A helical minibinder against a bacterial acyltransferase

The target was a bacterial acyltransferase, or possibly one domain of it, and the starting design was an 83-residue minibinder.

Target sequence: MIRYRCFSVGNNLRADGDIPLIVGSGKIIIGDNVKIGNRNNWIVTSNLFEVPLLQIGNNTSINYQTTISVEEKVVIGNNCHIAGETRIYDNNSHALHYSNNRQMSKQDVAPVIIEDYVWLGLRSIILKGVHIGQGAVVAAGSVVTKNVPPMTLVGGNPARVIKQIKRGSEELD

Starting design: DEDVLSLDKDLKISKEYQSLLKEVISLFEEYSESGDESAYKEAKRLAKKYIKKLSKKNDEESEFAVARFKLMLKDAPIIFGIN

Here is the predicted structure of the unmutated complex.
């Protein structure tokens, strides 16, 4: 079922329980060894962009109840851990940003790029135009509104840098 | 700035190390979701065990994993939403 909807799907795809609910006809590319949790909702459709793209890299896990909304482009890299109840939007949400009769324009859309080895914590929200650098960690419940440097822990709403993830020099308790 | 762990763009984490990381992450998440204190204690025990095992190696893969385990131990409440 999912292979008929997607542009391409790699080897060893695992959908634990329910397959994703997919809305729209945009392009979806899934790499090798991807794991998808229950009750995922992927909205890949646009009146503004001809071919909206969702790309998911190799060995990435996307856990239960994740929503991914794509008007232009969302790229998730290799070896990412996307925890449960995460929301990833490359566009402004209608519920929070629009009033009666207002329509979305291209300025309300900007691609989301999540590089390799990124860890998104439980219930985190990634907003339009955010680029999350390689190996970064987003704390649970965070709302990410700005780019995250590589190897950086961010958290909060709005998310702010908590620390740089440093090579082996950090002492334990 | 020089203390920041830089990553090789071609960094590859072996299936073994990914499995170790996933095991510990899953235990912390179990505690976060259900309050299972034994899962929390086991997560910390395993993270410390794997730090000791992997700190003997001098490759980039081990350094990444050790950094990730240390981060979990130090910042679990923030990362996993544990009150």
């Amino acid at each position: 079922m999912i292979r008929y909807r997607c542009f391409s799907v790699g080897n060893n795809l695992r959908a634990d329980g329910d397959i994703p609910l997919i809305v729209g006809s945009g392009k979806i590319i899934i790499g090798d060894n991807v794991k998808i949790g229950n009750r995922n909702n992927w909205i890949v459709t646009s009146n503004l962009f001809e071919v909206p793209l969702l790309q998911i890299g190799n060995n990435t896990s996307i856990n239960y109840q994740t929503t991914i909304s794509v008007e232009e482009k969302v790229v998730i890299g290799n070896n990412c851990h996307i925890a449960g109840e995460t929301r990833i939007y490359d566009n402004n949400s209608h519920a929070l940003h629009y009033s009666n009769n207002r329509q979305m324009s291209k300025q309300d859309v900007a691609p989301v790029i999540i590089e390799d080895y990124v860890w998104l914590g439980l219930r985190s929200i990634i907003l339009k135009g955010v680029h999350i650098g390689q190996g970064a960690v987003v704390a649970a419940g965070s709302v990410v509104t700005k780019n995250v440097p590589p190897m950086t822990l961010v958290g909060g709403n709005p998310a702010r840098v908590i620390k740089q993830i440093k090579r082996g020099s950090e002492e334990l308790d | 700035d020089e203390d920041v762990l830089s990553l090789d763009k071609d960094l590859k984490i072996s299936k073994e190390y990914q499995s170790l990381l996933k095991e510990v992450i899953s235990l912390f998440e179990e505690y976060s979701e259900s309050g299972d204190e034994s899962a929390y204690k086991e997560a910390k025990r395993l993270a410390k065990k794997y730090i000791k095992k992997l700190s003997k190696k001098n490759d980039e893969e081990s350094e990444f994993a050790v950094a990730r385990f240390k981060l979990m131990l130090k910042d679990a409440p923030i990362i996993f939403g544990i009150n």

The binder rested its first and third helices and its N-terminal loop on the target. Binder Leu11 and Ile13 met target Tyr117, while Ile25, Arg68, Met72, Ile79 and Phe80 gathered around target Trp119. Toward one edge, binder Glu29 and Glu33 hydrogen-bonded to target His81 and Tyr64, respectively. Every structure and effect on binding described here is a model's prediction, plausible but never measured.

Each design introduced swaps into the baseline, the best binder up to that point, and was compared with it. Because swaps came in groups, their individual contributions could only be inferred.

1. Leu7→Gln with Glu33→Met was expected to reduce affinity sharply. Leu7 had made no lasting contact, whereas Glu33 had hydrogen-bonded to target Tyr64, a role poorly suited to methionine. Losing that bond may have mattered, but the variant could not be placed reliably on the target.

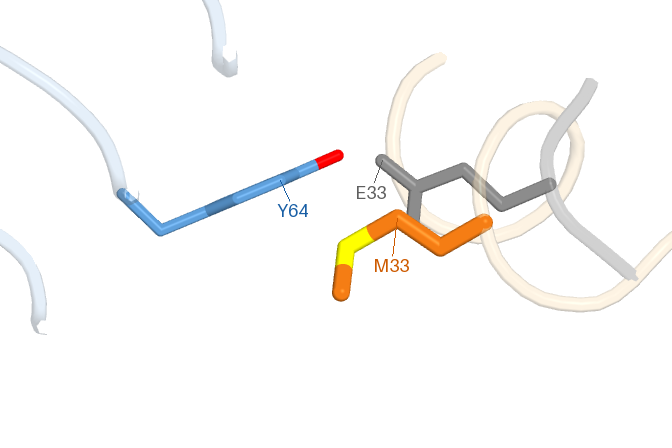
Glu33→Met beside target Tyr64, overlaid on the baseline pose, with the old side chain gray, the new one orange and target residues blue. Only one of the repeated predictions is pictured each time, with dashes for its possible hydrogen bonds; the text follows the consensus of the predictions, so the two can differ.

2. Val4→Ser, Leu11→Phe and Glu63→Lys gave a far poorer predicted binder, with no dependable pose. Val4 had been free of the target, Leu11 had lain against target Tyr117, and Glu63 against target Arg167. A lysine facing that arginine could have introduced repulsion.

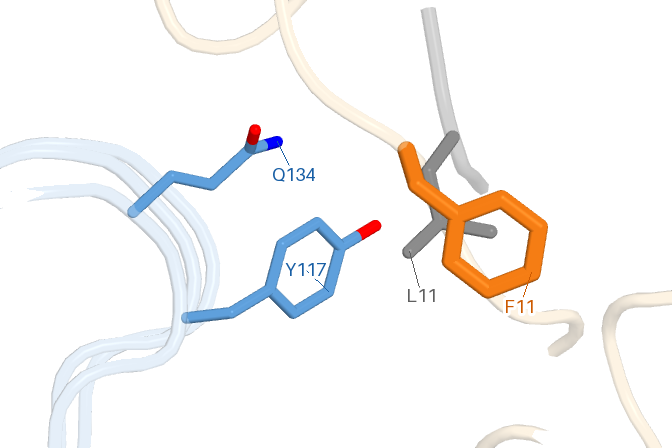
Leu11→Phe overlaid on the baseline pose, with target Tyr117 and Gln134.

3. The design carrying Leu5→Phe and Ile13→Leu ranked much lower, and its position was uncertain. Leu5 had only grazed target Arg167, but Ile13 had met target Tyr117 through both packing and a backbone hydrogen bond. Shifting the side chain's branch point may have disturbed that fit, or the new ring may have crowded the loop.

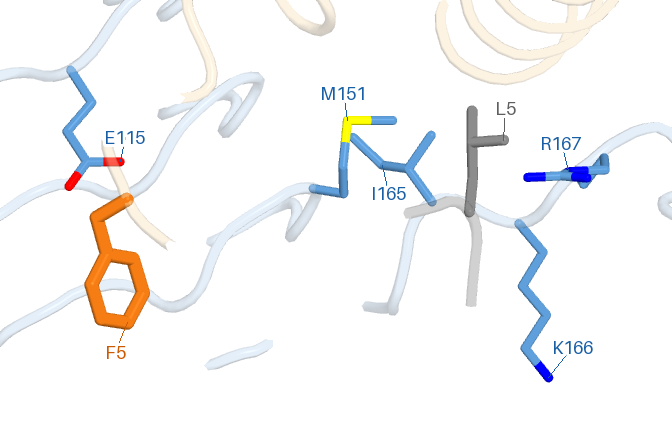
Leu5→Phe overlaid on the baseline pose, near target Met151, Ile165 and Arg167.

4. Together, Val4→Tyr, Arg68→Trp and Ile78→Met were computed to be unfavorable. Tyr4 stayed clear of the target. Trp68 spread over target Tyr117, Trp119, Gly135 and Val137, keeping arginine's hydrogen bond to the Gly135 backbone but not to that of Tyr117. Met78 touched target Ile162 but lacked the earlier backbone bond to target Ala140. Binder Leu11, Gln18 and Glu33 also lost hydrogen bonds, suggesting that the added bulk unsettled the wider interface.

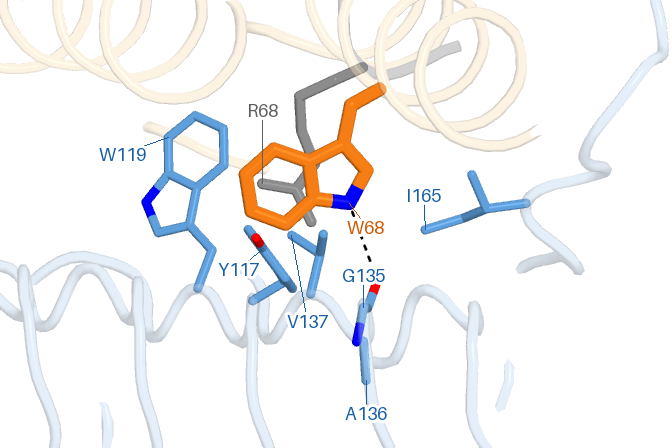
Arg68→Trp among target Tyr117, Trp119, Gly135 and Val137.

5. Glu29→Tyr and Ile79→Tyr were strongly unfavorable in the computation, which found no convincing binding mode. Glu29 had hydrogen-bonded to target His81, and Ile79 had nestled among target Trp119, Val137 and Leu153. A long, polar-tipped ring may have fitted poorly in either place.

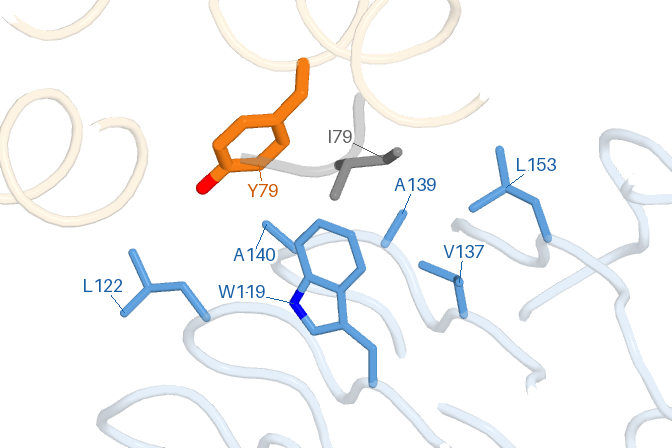
Ile79→Tyr overlaid on the baseline pose, among target Trp119, Val137 and Leu153.

6. Glu2→Gly with Ile25→Leu was expected to enhance affinity, and this design became the baseline. Position 2 made no steady contact in either form. Leu25 lay against target His81 and Trp119 as isoleucine had, perhaps with a better shape, and leucine also favors helices. Binder Gln18 traded its hydrogen bond to target Asn79 for packing on target Tyr117, while binder Ile79 and Phe80 drew away from target Trp119.

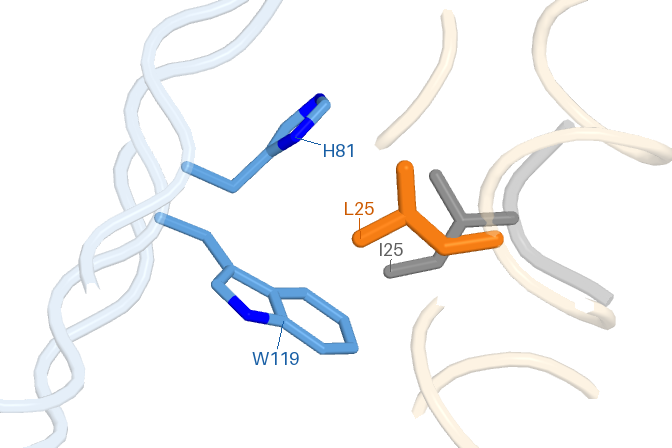
Ile25→Leu against target His81 and Trp119.

7. Leu11→His and Lys12→Glu made a poorer predicted binder. Both original residues had lightly touched target Tyr117. His11 instead brushed target Asp32, Asn33, Asn58 and Asn59, and Glu12 made no lasting contact. Binder Leu7, which in the baseline packed against target Gln134 and Met151, lost that hold, so the more polar loop had apparently moved off its patch.

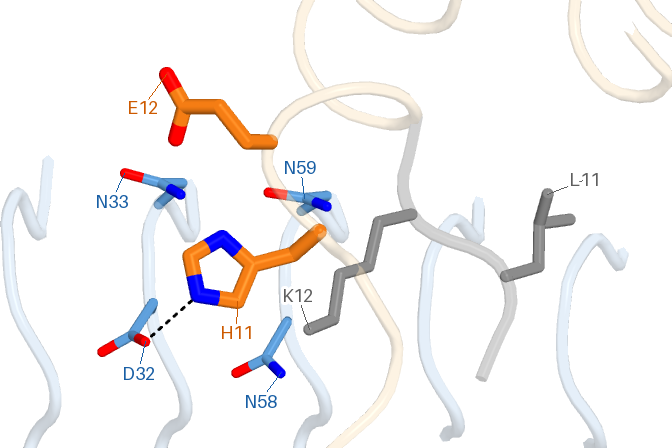
Leu11→His and Lys12→Glu near target Asp32, Asn33, Asn58 and Asn59, with the old binder overlaid on the new pose.

8. With Leu7→Met, Ile13→Val and Lys74→Arg, the design ranked far lower and had no trustworthy pose. Lys74 had only skimmed target Lys163 and Asp173. The other swaps altered the loop's hydrophobic footholds, Leu7 on target Gln134 and Met151 and Ile13 on target Tyr117. As in design 3, a conservative change at position 13 accompanied a large decline, hinting that isoleucine's shape mattered.

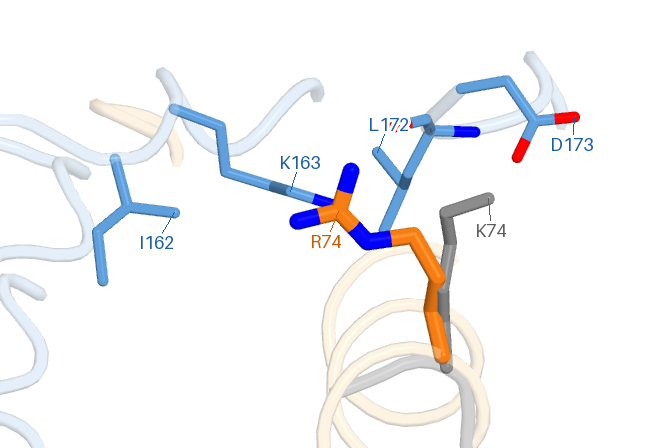
Lys74→Arg overlaid on the baseline pose, near target Lys163 and Asp173.

9. Asp3→Ala and Leu25→Ala were expected to reduce affinity greatly. The variant's placement was unresolved. Asp3 had made only glancing contact with target Lys166, so the likelier cause was at position 25, where a methyl group could hardly cover target His81 and Trp119 as leucine had.

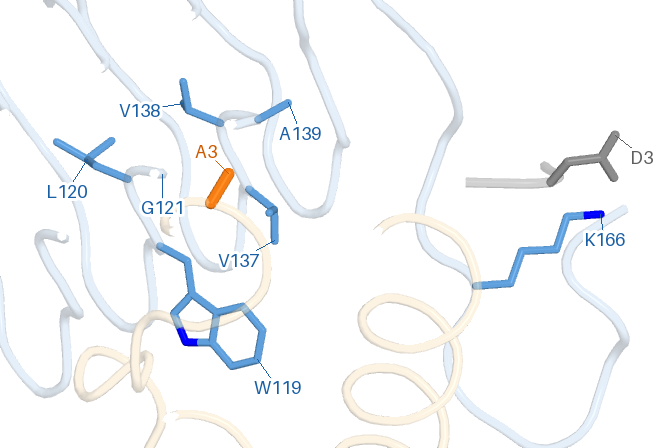
Asp3→Ala overlaid on the baseline pose, with target residues including Trp119, Val137 and Lys166.

10. The pair Asp8→Glu and Ala67→Arg ranked lower. Glu8 gave up a faint contact with target Gln134. Arg67 reached along target Ile165, Lys166 and Arg167, which alanine had scarcely touched, and hydrogen-bonded to the Ile165 backbone, but it brought positive charge close to Arg167. Binder Leu7 shifted from target Gln134 and Met151 to Glu115, and binder Ile78 lost its backbone bond to target Ala140. Repulsion and displacement may have outweighed the new contacts.

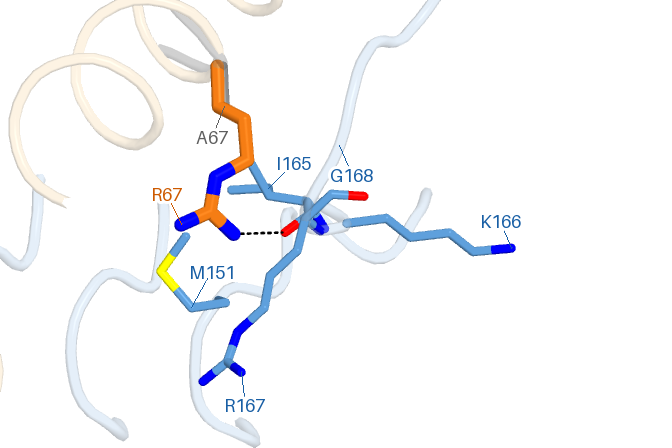
Ala67→Arg alongside target Ile165, Lys166 and Arg167.

11. Asp3→Glu, Lys22→Met and Phe69→Leu produced a better predicted binder, which was adopted as the baseline. Neither Glu3 nor Leu69 held steady contact with the target. Lys22 had hydrogen-bonded to the backbone of target Asn59, whereas Met22 joined binder Leu25 against target His81 and Trp119. A flexible, uncharged chain suits such ring faces, making this the most plausible source of the gain.

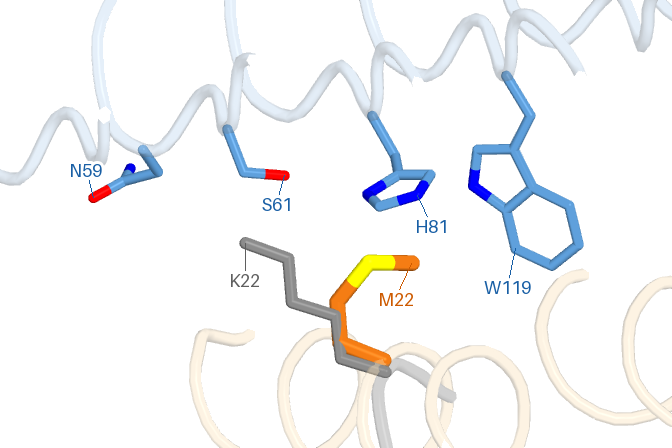
Lys22→Met with target Asn59, Ser61, His81 and Trp119.

12. Met22→Leu with Phe64→Met was computed to be highly unfavorable. Leu22 touched target Ser61 and His81 but no longer reached Trp119. Met64 kept phenylalanine's partners, target Tyr117 and Met151, without offering a flat ring. The whole binder shifted, separating its Ile13 from target Tyr117 and breaking the bond from its Glu29 to target His81. New hydrogen bonds from binder Gln18 evidently did not compensate.

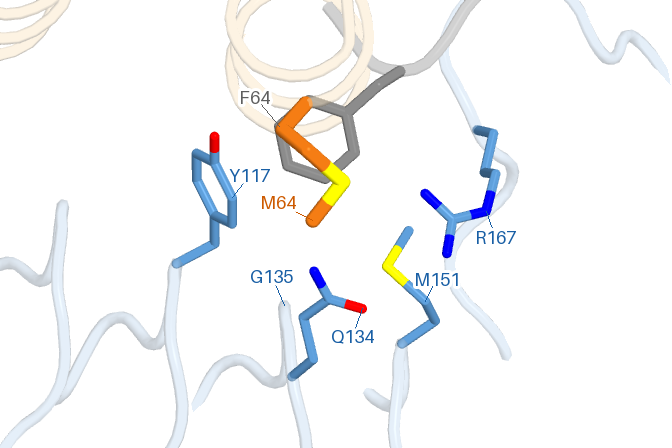
Phe64→Met beside target Tyr117 and Met151.

13. Asp8→Ser and Leu11→Met left predicted affinity essentially unchanged, and the baseline was retained. Ser8 grazed target Gln134 as aspartate had, while Met11 packed more fully on target Tyr117. Binder Glu3 and Leu5 gained backbone bonds to target Arg167 and Ile165, respectively, and the salt bridge to Arg167 passed from binder Glu60 to Glu63. The contacts did not explain why these additions brought no benefit.

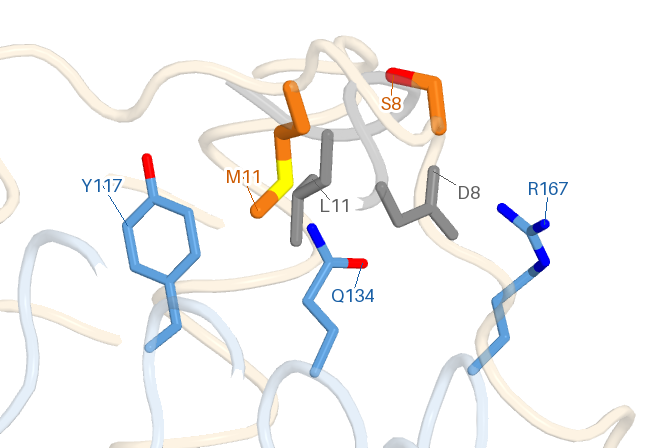
Leu11→Met and Asp8→Ser near target Tyr117, Gln134 and Arg167.

14. Leu11→Phe with Arg68→Met ranked higher and became the baseline. Phe11 turned a light touch on target Tyr117 into packing and a backbone hydrogen bond. Met68 surrendered arginine's bonds to the target backbone at Tyr117 and Gly135 but lay between target Trp119 and Ile165, a suitably nonpolar setting. Binder Glu3 and Leu5 formed the backbone bonds seen in design 13, and Gln18 regained its bond to target Asn79. Phe11 had also appeared in design 2, so that decline probably reflected its companion swaps or the earlier background.

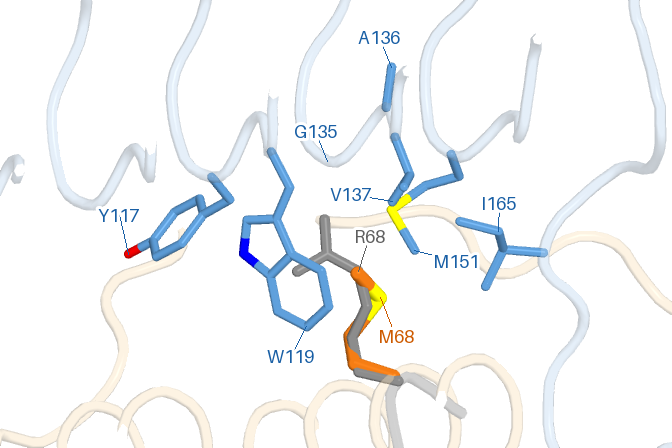
Arg68→Met among target Tyr117, Trp119, Gly135 and Ile165.

15. A far poorer predicted binder resulted from Glu63→Asp and Met68→Trp. Asp63 formed a salt bridge with target Arg167, which glutamate had only brushed. Trp68 kept contact with target Trp119 but lost Ile165, and binder Met22 left Trp119 as Ile79 and Phe80 returned to it. Taken with design 4, this suggested that an indole was too bulky at position 68, although aspartate might also have weakened the helix.

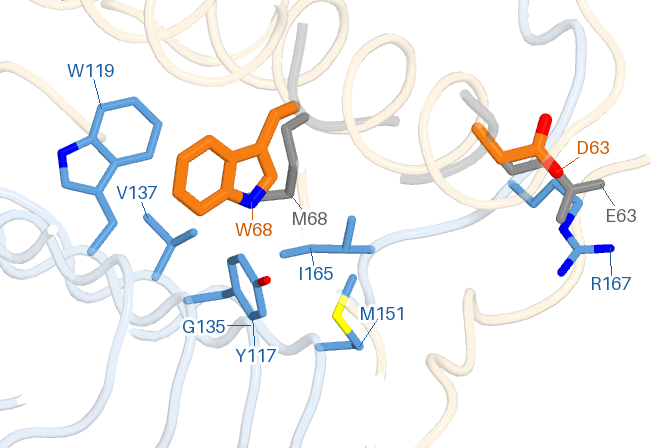
Met68→Trp and Glu63→Asp with target Trp119, Ile165 and Arg167.

16. Glu3→Pro, Leu25→Trp and Gly81→Val were expected to reduce affinity. Pro3 kept the backbone bond to target Arg167 and added packing, while Val81 lost glycine's slight contact with target Ala140. Trp25 extended beyond target His81 and Trp119 to Val137, but binder Glu29 stopped packing on His81. Although further contacts formed elsewhere, the larger ring may have fitted less comfortably than leucine.

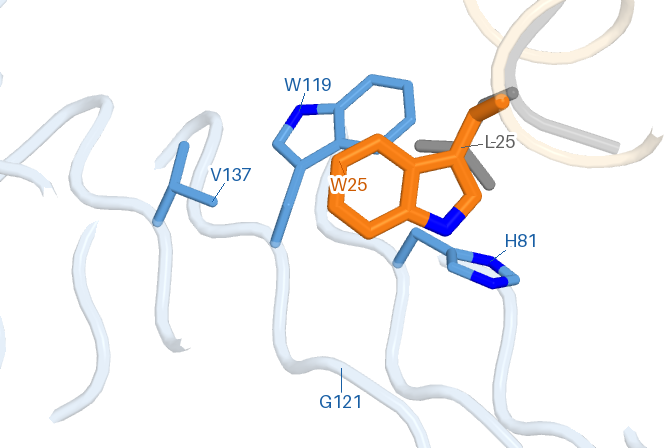
Leu25→Trp against target His81, Trp119 and Val137.

17. Asp1→Ser with Lys53→Glu was computed to be about neutral, so the baseline stood. Asp1 had only skirted target Arg167 and Gly168, and Ser1 made no lasting contact. Position 53, on the second helix, was away from the target in both forms, consistent with the indifference to its charge.

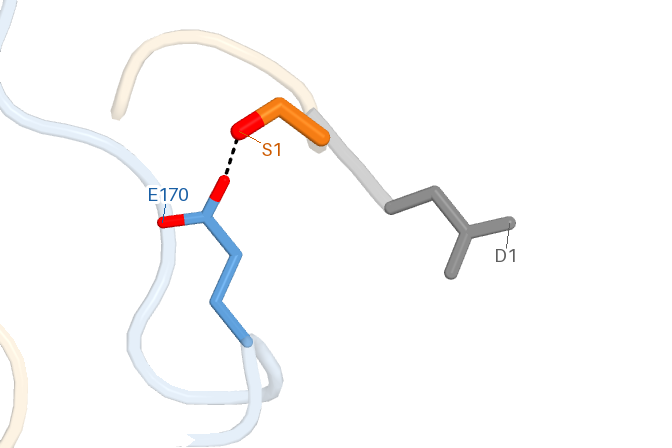
Asp1→Ser near target Glu170, with the old binder overlaid on the new pose.

Design 14 was the best overall, ranking far above the start with a confidently predicted interface. It carried Glu2→Gly, Asp3→Glu, Leu11→Phe, Lys22→Met, Ile25→Leu, Arg68→Met and Phe69→Leu.

Final design: DGEVLSLDKDFKISKEYQSLLMEVLSLFEEYSESGDESAYKEAKRLAKKYIKKLSKKNDEESEFAVAMLKLMLKDAPIIFGIN

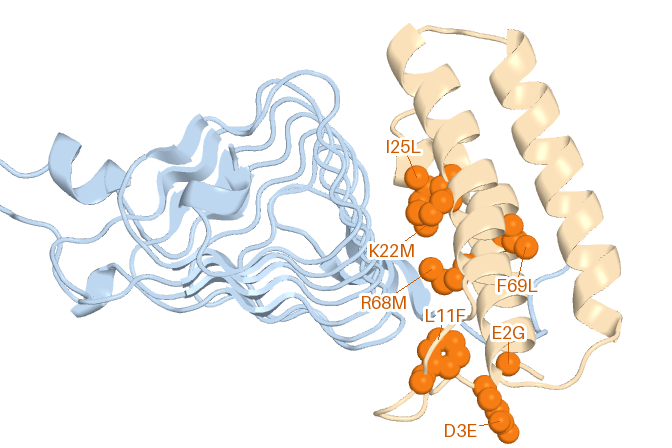
The final complex, with the target pale blue, the binder pale orange and side chains that differ from the start as orange spheres.

The predictions favored medium-sized nonpolar side chains around target His81 and Trp119: binder Met22 and Leu25 against both rings, with Met68 and Met72 on Trp119. They also favored covering target Tyr117 with binder Phe11, Ile13 and Phe64, and keeping binder Leu7 on target Met151. Binder Leu71 and Ile79 completed the hydrophobic surface at target Val137. Polar contacts framed it, with binder Gln18, Glu29, Glu33 and Asp75 paired with target Asn79, His81, Tyr64 and Lys163, respectively, and backbone bonds running to target Ala140, Ile165 and Arg167.

With the caution that no swap was tested alone, the predictions argued against tryptophan at binder positions 25 and 68, alanine at 25, leucine or valine at 13, a more polar loop at 11 and 12, and positive charge at 63 or 67 near target Arg167. They favored side chains that fitted without displacing their neighbors over larger ones that simply touched more of the target.